Interviewer: The starting design is a nanobody against a bacterial EndoU nuclease domain-containing protein from Bacilli.

The target is: MENWGKKASRAKVPKVEIPEQSLKHANVGDFTVNPSTGKVSKMKGGGHGQTNIDFLKENGFEVNIEKTYPNGVRTGNVPHHKTPSKRTGTGQSWFPENWTGKDIETAGQQIASQPNFSSAKNGEVIFGDYNGVRVGVIKTDGKIGTIFPDGTKQP

The nanobody is: EVQLVESGGGLVQPGGSLRLSCAASGRTFSSYNYAWFRQAPGQEREFVAGIYRVPGTKLYADSVRGRFTNSRDNSKNTLYLQMNSLRAEDTAVYYCAAWLAGRDSGSGYGPPSYYWGQGTLVTVSS

The two are predicted to dock like this:
């Protein structure tokens, strides 16, 4: 449904659109909220940007950084996470501190432009490199669902 | 102290839109978390939408996600709640609330110490 001006019909547009909720999921993360108080109660998932760490600390949550790779990728845990494997050890990963939500977005777009993304199944993880960071993208409903740094392998 | 004054409530048909405003006065507007709550007759006050001090942090109740958008304008010390696709069950008195961000606002016991507005009534009816 094209209505205004020229449709950008150039084949193989390199920039893949990422749903706004997927970007918020990857950068800030998802949380439960106590409906009576409005207080953040538990982290549900995502949250790979520095904004997640800032938000957790602002709300009094413990954040444990256990390892920092030379490229700045961090791994650790969030005891108030709903997912048990992320409450201890190194189950949670974060992009380098100086990465913004825009950096995360651009990384996701670059990985999703790889040929193997279009053929990937929903739930499949596609890895690639962006600015010296090994980045994973999970496909959901044909689109980028989440973007995260590989917590087990960095350059 | 912060004082909060809501406005923009009214009568609207199902499927319609309203924009609520919350004018905040007092020092240190930027030091607070803000949220909209609502209370329907015979119900407990419930969280609707939060906008937190950390930039880019917004949370919504599941019942309003995708329909309501919370925002803040720091230059005007004003919060907005854009309500689209309104339904009869959105009928309530809507309250703006503020509480200090910081070390004592975590997931511990009890609610924070809130500052509340007076409320603005939204009625969604044919």
């Amino acid at each position: 449904m094209e209505n205004w001006g020229k449709k950008a019909s150039r084949a193989k547009v390199p920039k893949v659109e990422i749903p706004e909720q997927s970007l918020k999921h990857a950068n800030v993360g998802d949380f439960t909220v106590n409906p009576s108080t409005g207080k953040v109660s538990k982290m549900k998932g995502g949250g790979h940007g520095q904004t997640n760490i800032d938000f957790l600390k602002e709300n009094g949550f413990e954040v444990n950084i256990e390892k920092t790779y030379p490229n700045g990728v961090r791994t650790g845990n969030v005891p108030h996470h709903k997912t048990p494997s992320k409450r201890t050890g190194t189950g949670q990963s974060w992009f380098p501190e100086n990465w913004t939500g825009k950096d995360i977005e651009t990384a996701g777009q670059q990985i999703a432009s790889q040929p193997n993304f279009s053929s990937a199944k929903n739930g499949e993880v596609i890895f690639g490199d962006y600015n010296g960071v090994r980045v994973g993208v999970i496909k959901t409903d044909g689109k980028i669902g989440t973007i995260f740094p590989d917590g087990t392998k960095q350059p | 102290e912060v004082q909060l004054v809501e406005s923009g409530g009214g009568l609207v048909q199902p499927g319609g839109s309203l924009r609520l405003s919350c004018a905040a006065s007092g020092r240190t507007f930027s030091s607070y978390n803000y949220a909209w709550f609502r209370q329907a007759p015979g119900q407990e006050r419930e969280f609707v939408a939060g906008i937190y001090r950390v930039p880019g942090t917004k949370l919504y109740a599941d019942s309003v996600r995708g329909r309501f958008t919370n925002s803040r304008d720091n230059s005007k010390n004003t919060l907005y709640l854009q309500m689209n696709s309104l339904r009869a069950e959105d009928t309530a008195v809507y309250y703006c609330a503020a509480w200090l961000a910081g070390r004592d606002s975590g997931s511990g016991y009890g609610p924070p110490s809130y500052y509340w507005g007076q409320g603005t009534l939204v009625t969604v009816s044919s």

How does it sit?

Designer: These structures are computed, so every effect on binding is a prediction rather than a measurement. Numbering runs sequentially along each chain, without an antibody scheme.

The binder's framework residues Phe37 and Phe47 cover a target loop around Pro35, Thr37 and Gly38. Its CDR2 rests against target Phe55 and Glu58 on a helix, while CDR3 hydrogen-bonds to target Thr37, Lys39, Glu58 and Asn59. I'll call the best design so far the template.

Interviewer: What happens with N33H/P112T?

Designer: Binder Asn33 in CDR1 has no steady contact, and Pro112 in CDR3 leans on target Lys39. The mutant gives a predicted gain and becomes the template. His33 hydrogen-bonds to the backbone of target Glu58. Thr112 loses contact, but binder Trp99 settles against target Gly38 and Lys39. Histidine's longer reach may help, though either mutation could be responsible.

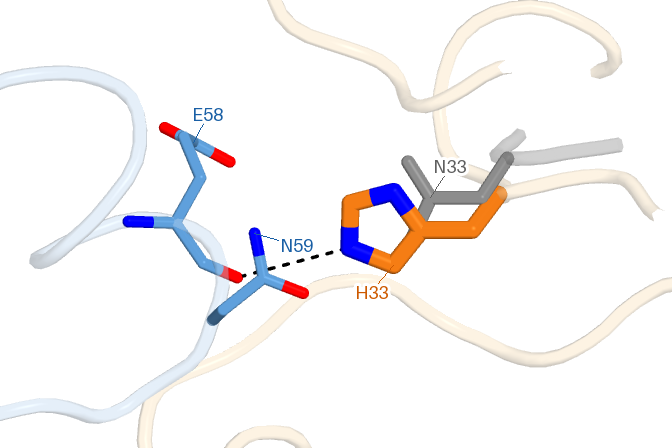
N33H near target Glu58 and Asn59, with the old side chain gray, the new one orange and the target blue. Only one of the repeated predictions is pictured each time, with dashes for its possible hydrogen bonds; the text goes by what most predictions agree on, which may be fewer bonds.

Interviewer: And S105G/G106A?

Designer: In CDR3, Ser105 grazes target Lys39, Glu58 and Asn59, while Gly106 bonds backbone to backbone with Asn59. The predicted loss is large, with no reliable pose. Glycine permits tight turns, so even a methyl group at 106 might disturb this loop.

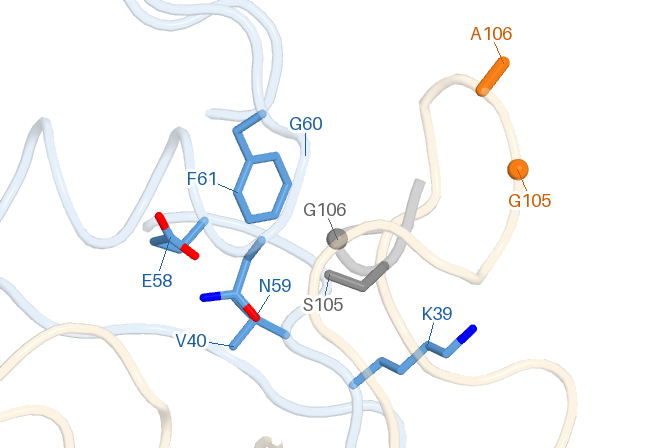
S105G/G106A on the template's pose, near target Lys39, Glu58 and Asn59.

Interviewer: What about R103G/G106I/Y114K?

Designer: All are in CDR3. Arg103 brushes target Gly60, Gly106 has that backbone bond, and Tyr114 lies against target Thr37 and Lys39, bonding to the Thr37 backbone. Predicted binding falls steeply, and the pose becomes uncertain. Isoleucine may crowd the turn, and lysine would put positive charge near target Lys39.

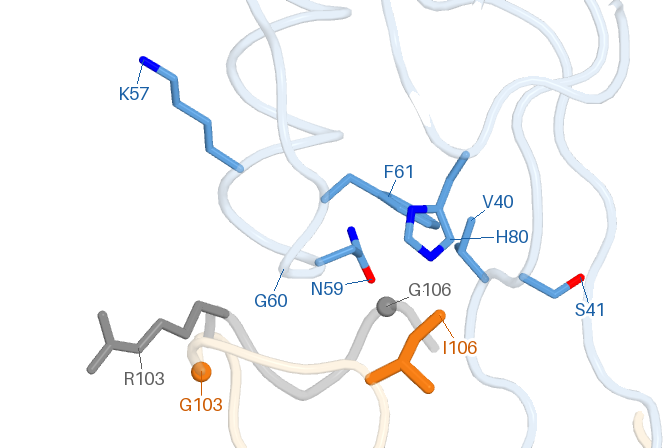
R103G/G106I on the template's pose, near target Lys57, Asn59 and Gly60.

Interviewer: How does W99D/Y114F fare?

Designer: Binder Trp99, also in CDR3, covers target Gly38 and Lys39, while Tyr114 holds Thr37 on the same loop. This is a large predicted loss, without a dependable pose. Aspartate could pair with lysine, but probably cannot replace a broad ring, and phenylalanine lacks tyrosine's hydrogen-bonding hydroxyl.

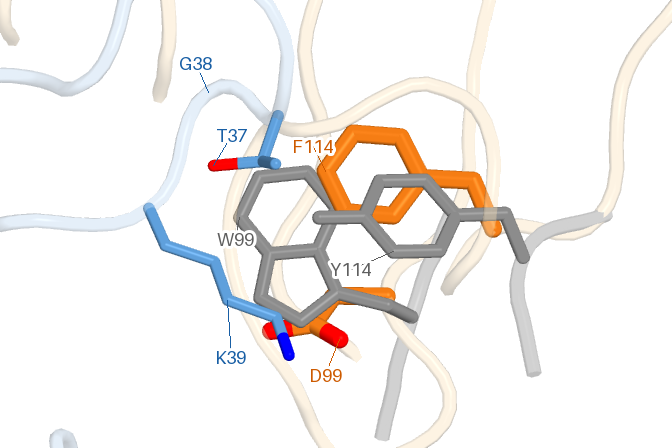
W99D/Y114F on the template's pose, near target Thr37, Gly38 and Lys39.

Interviewer: What of H33K/L59K/S105Q?

Designer: Binder His33 bonds to target Glu58, Leu59 in CDR2 rests on target Phe31 and Val33, and Ser105 makes only light contact. A heavy predicted loss follows, with no convincing placement. Putting a charge on that hydrophobic patch is one plausible cause.

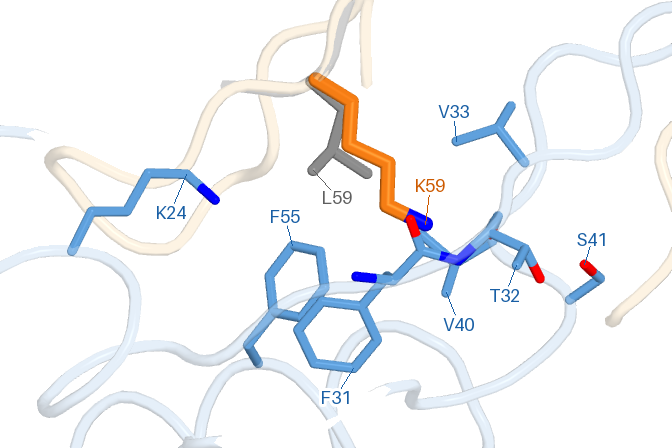
L59K on the template's pose, near target Lys24, Phe31 and Val33.

Interviewer: And Y52L/W99K/R103T?

Designer: Binder Tyr52 in CDR2 bonds to the target's Gly38 backbone and nestles against its Val40 and Phe55. Trp99 covers the target loop, and Arg103 skims target Gly60. The prediction is again a large loss, with no settled pose. Removing both aromatic rings probably leaves that loop poorly covered.

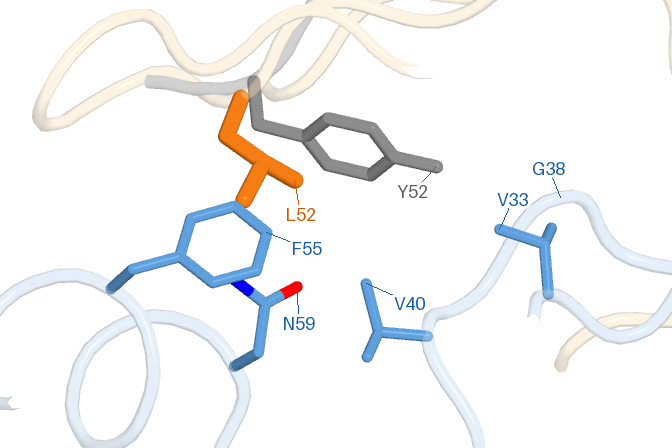
Y52L on the template's pose, near target Gly38, Val40 and Phe55.

Interviewer: What does P55K/T57V do?

Designer: In CDR2, Pro55 just reaches target Thr51, and Thr57 sits against target Phe55. The pair brings a predicted gain and is carried forward. Val57 touches both Val28 and Phe55 of the target, while Lys55 remains marginal. Replacing threonine's hydroxyl with a methyl plausibly suits this hydrophobic surface, although that mutation isn't isolated. Elsewhere, binder Thr112 gains a hydrogen bond to target Lys39, while His33 and Gly106 lose their bonds to the target backbone.

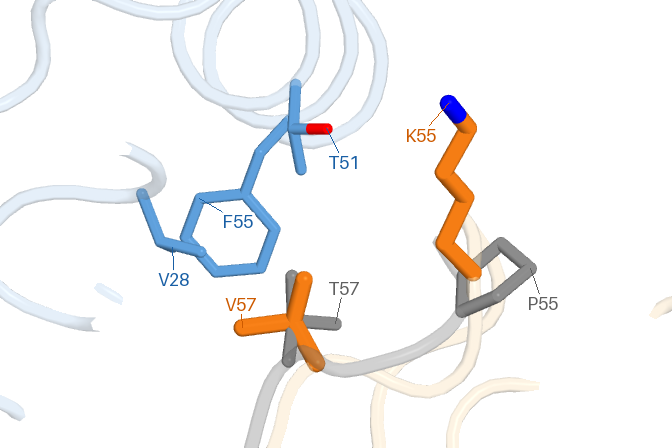
P55K/T57V near target Val28, Thr51 and Phe55.

Interviewer: How about R53S/G106D?

Designer: Binder Arg53 in CDR2 forms a salt bridge with target Glu58, and Gly106 now only grazes target Asn59. The mutant suffers a large predicted loss and has no trustworthy pose. Either the missing bridge or a side chain at 106 could matter.

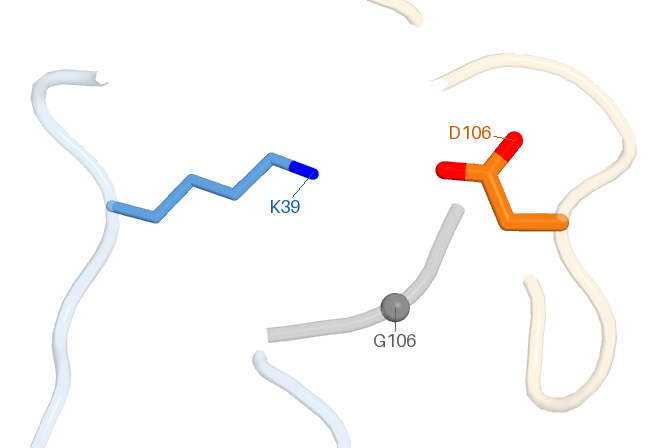
G106D on the template's pose, near target Lys39.

Interviewer: And V54N/K55P/L59S?

Designer: Binder Val54 lies against target Asp54, Phe55 and Glu58, with a backbone bond to Glu58. Lys55 brushes target Thr51, and Leu59 contacts target Phe31, Val33 and Phe55. Predicted binding drops sharply, leaving the pose unresolved. Proline simply restores the starting residue, so I suspect the two swaps from hydrophobic to polar.

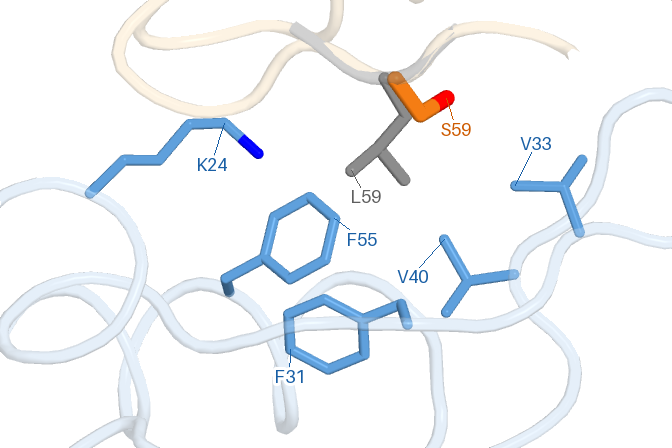
L59S on the template's pose, near target Phe31, Val33 and Phe55.

Interviewer: What comes of Y52F/R53F/G106D?

Designer: Binder Tyr52 bonds to target Gly38, Arg53 pairs with target Glu58, and Gly106 skims target Asn59. The result is a large predicted loss, though a pose survives. Phe52 keeps the packing on target Val40 and Phe55 but loses the hydrogen bond. Phe53 meets Glu58 without a salt bridge, Asp106 finds no steady partner, and binder Thr112 releases target Lys39. Those lost polar contacts may contribute.

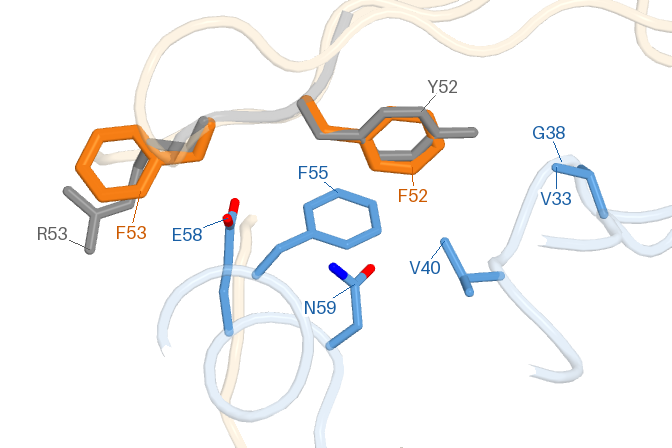
Y52F/R53F near target Gly38, Val40, Phe55 and Glu58.

Interviewer: What about R53G/K55A?

Designer: Binder Arg53 holds that salt bridge, and Lys55 hardly reaches target Thr51. This mutant earns a predicted gain and becomes the template. Gly53 and Ala55 only graze target Glu58, but binder His33 regains its bond to the Glu58 backbone and adds one to target Asn59. Smaller side chains may let the loops reseat. The bridge appears dispensable, which shifts suspicion toward G106D in the earlier mutants.

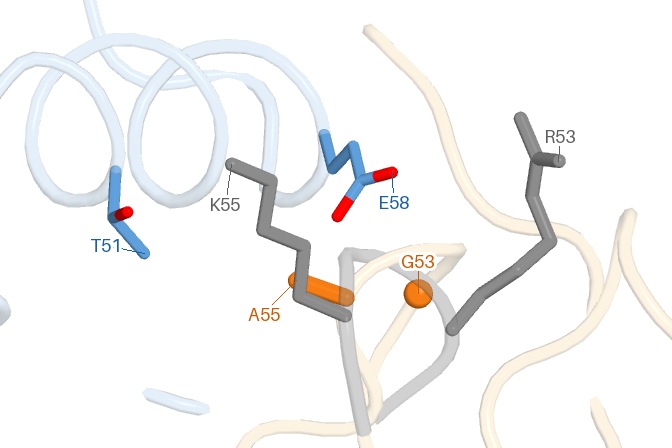
R53G/K55A near target Thr51 and Glu58.

Interviewer: And Y52K/L59F?

Designer: Binder Tyr52 still spans target Gly38, Val40 and Phe55, while Leu59 touches target Val33. A large predicted loss results, and no pose is credible. Lysine is probably a poor substitute for the ring, and phenylalanine may be too bulky at 59.

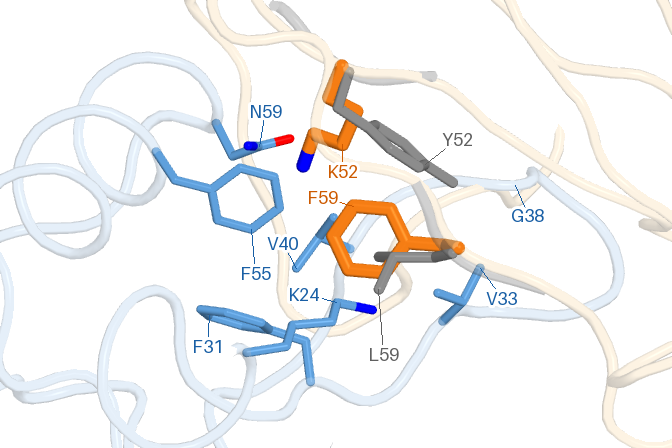
Y52K/L59F on the template's pose, near target Val33, Gly38, Val40 and Phe55.

Interviewer: How does A55N/R103G turn out?

Designer: Binder Ala55 brushes target Glu58, and Arg103 skims target Lys57 and Gly60. The predicted loss is severe, with no reliable pose. Such light contacts don't explain it, though glycine might make CDR3 too flexible.

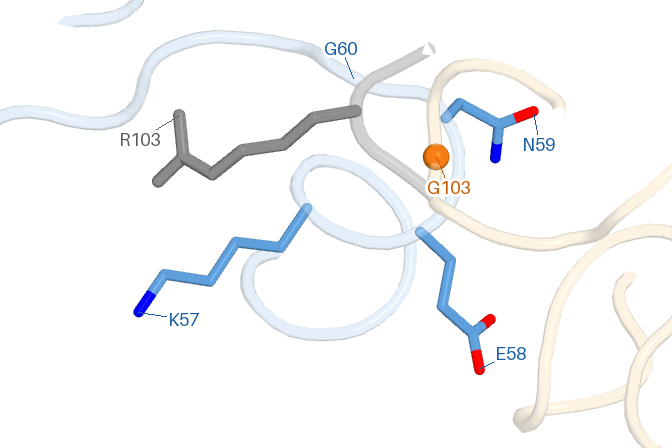
R103G on the template's pose, near target Lys57, Glu58, Asn59 and Gly60.

Interviewer: What happens with R103Q/S105T?

Designer: Binder Arg103 has those same light contacts, and Ser105 grazes target Lys39 and Glu58 through Gly60. Predicted binding is essentially unchanged, so the template stays. Gln103 has no steady contact, and Thr105 just reaches target Gly60. Arginine's charge seems unnecessary here.

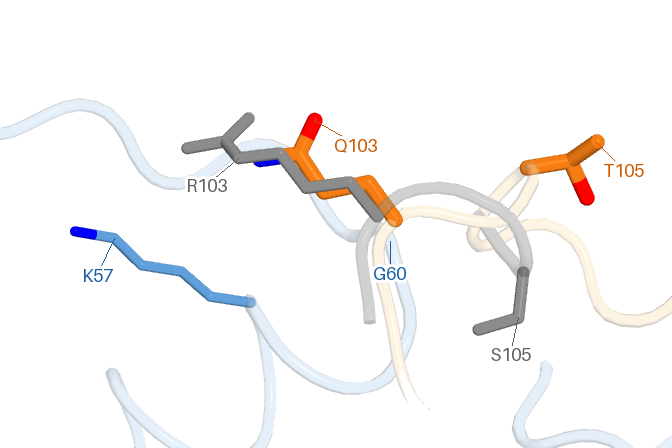
R103Q/S105T, with the template laid onto the mutant's pose, near target Lys57 and Gly60.

Interviewer: And S107T/T112R?

Designer: In CDR3, Ser107 has no steady partner, while Thr112 packs against and bonds to target Lys39. The prediction shows neither a real gain nor a loss, and the template stands. Neither new residue holds the target, but the backbone of binder Gly108 picks up Lys39, perhaps compensating.

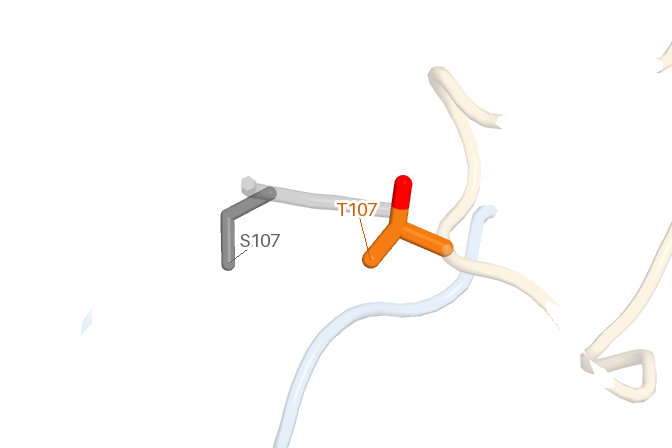
S107T, with the template laid onto the mutant's pose and no target residue close enough to draw.

Interviewer: What does A101V/G102V/Y109R do?

Designer: In CDR3, Ala101 brushes target Glu58, Gly102 bonds backbone to backbone with it, and Tyr109 grazes target Lys39. A predicted gain makes this the template. Both valines press against Glu58, and Val102 keeps the backbone bond while also reaching target Gly60. Arg109 has no steady contact, and binder His33 loses its bond to target Asn59. The valines probably fill space around the helix end, though the credit can't be divided.

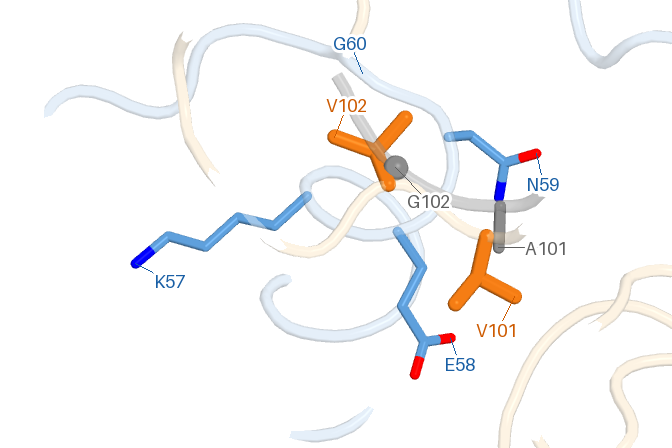
A101V/G102V near target Lys57, Glu58, Asn59 and Gly60.

Interviewer: How about F29V/W99F/V101I?

Designer: Binder Phe29 in CDR1 has no steady target contact, Trp99 covers target Gly38 and Lys39, and Val101 presses on target Glu58. This is a predicted loss, plain but not drastic. Val29 stays out of contact, Phe99 and Ile101 only skim their partners, and Val102 stops packing against Glu58. New bonds from binder His33 and Arg109 to target Asn59 apparently cannot offset the looser fit.

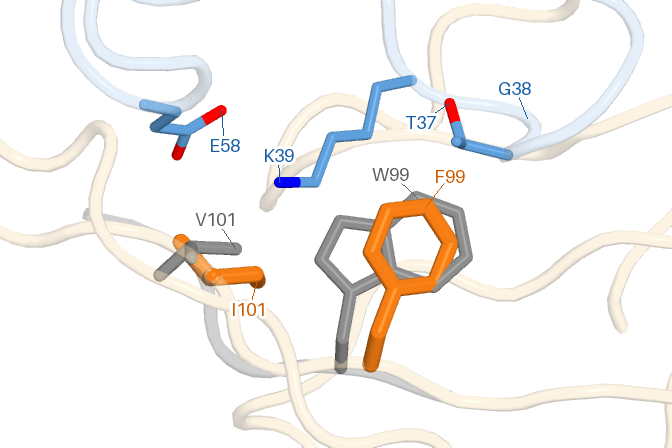
W99F/V101I near target Thr37, Gly38, Lys39 and Glu58.

Interviewer: And Y52S/Y114R?

Designer: The binder's Tyr52 and Tyr114 bond to the backbone of target Gly38 and Thr37, respectively. Replacing them gives a large predicted loss and no dependable pose. Serine is probably too short to reach, and arginine may be unwelcome near target Lys39.

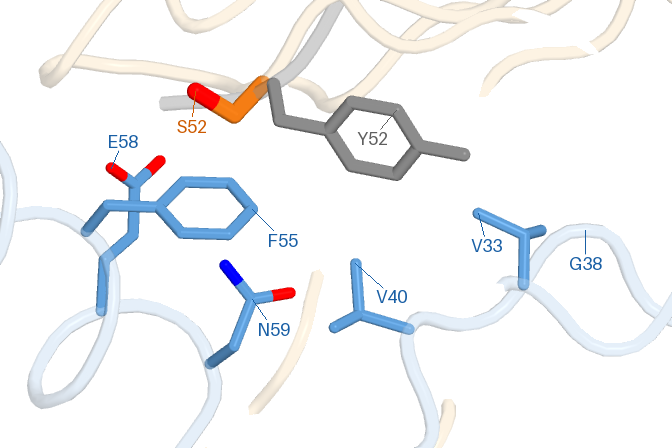
Y52S on the template's pose, near target Gly38, Val40 and Phe55.

Interviewer: Which design comes out best?

Designer: The one carrying N33H/R53G/P55A/T57V/A101V/G102V/Y109R/P112T. It shows a large predicted gain over the start, with a confidently modeled interface.

Its sequence is: EVQLVESGGGLVQPGGSLRLSCAASGRTFSSYHYAWFRQAPGQEREFVAGIYGVAGVKLYADSVRGRFTNSRDNSKNTLYLQMNSLRAEDTAVYYCAAWLVVRDSGSGRGPTSYYWGQGTLVTVSS

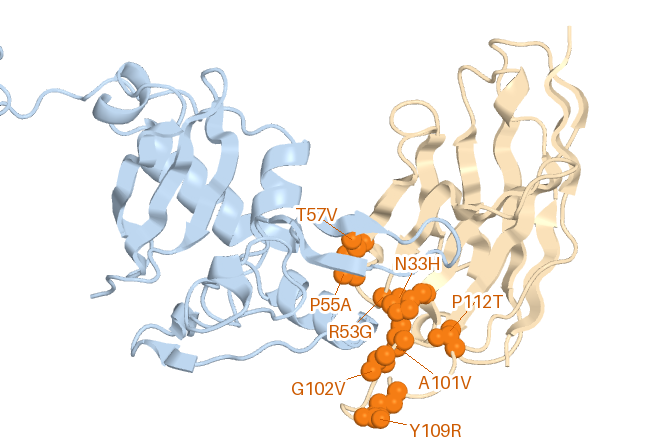
The whole final complex, with the target pale blue, the binder pale orange and side chains that differ from the start as orange spheres.

Interviewer: So what does this target want from a binder?

Designer: The predictions favor aromatic cover over the target loop from Pro35 to Lys39, supplied by binder Phe37, Phe47, Tyr52, Trp99 and Tyr114, with the tyrosines bonding to its backbone. They favor modest hydrophobic side chains at binder 57 and 59, facing target Val28, Phe55 and Val33. Around target Glu58, they favor hydrogen bonds and close packing from binder His33, Val54, Val101 and Val102, with no need for a salt bridge. Small residues suit binder 53 and 55, while 105, 107 and 112 tolerate some change.

Avoid replacing binder Tyr52, Trp99, Tyr114 or Leu59, adding a side chain at 106, or putting glycine at 103. Each accompanies predicted losses, but always alongside other mutations, so the individual causes remain inferences.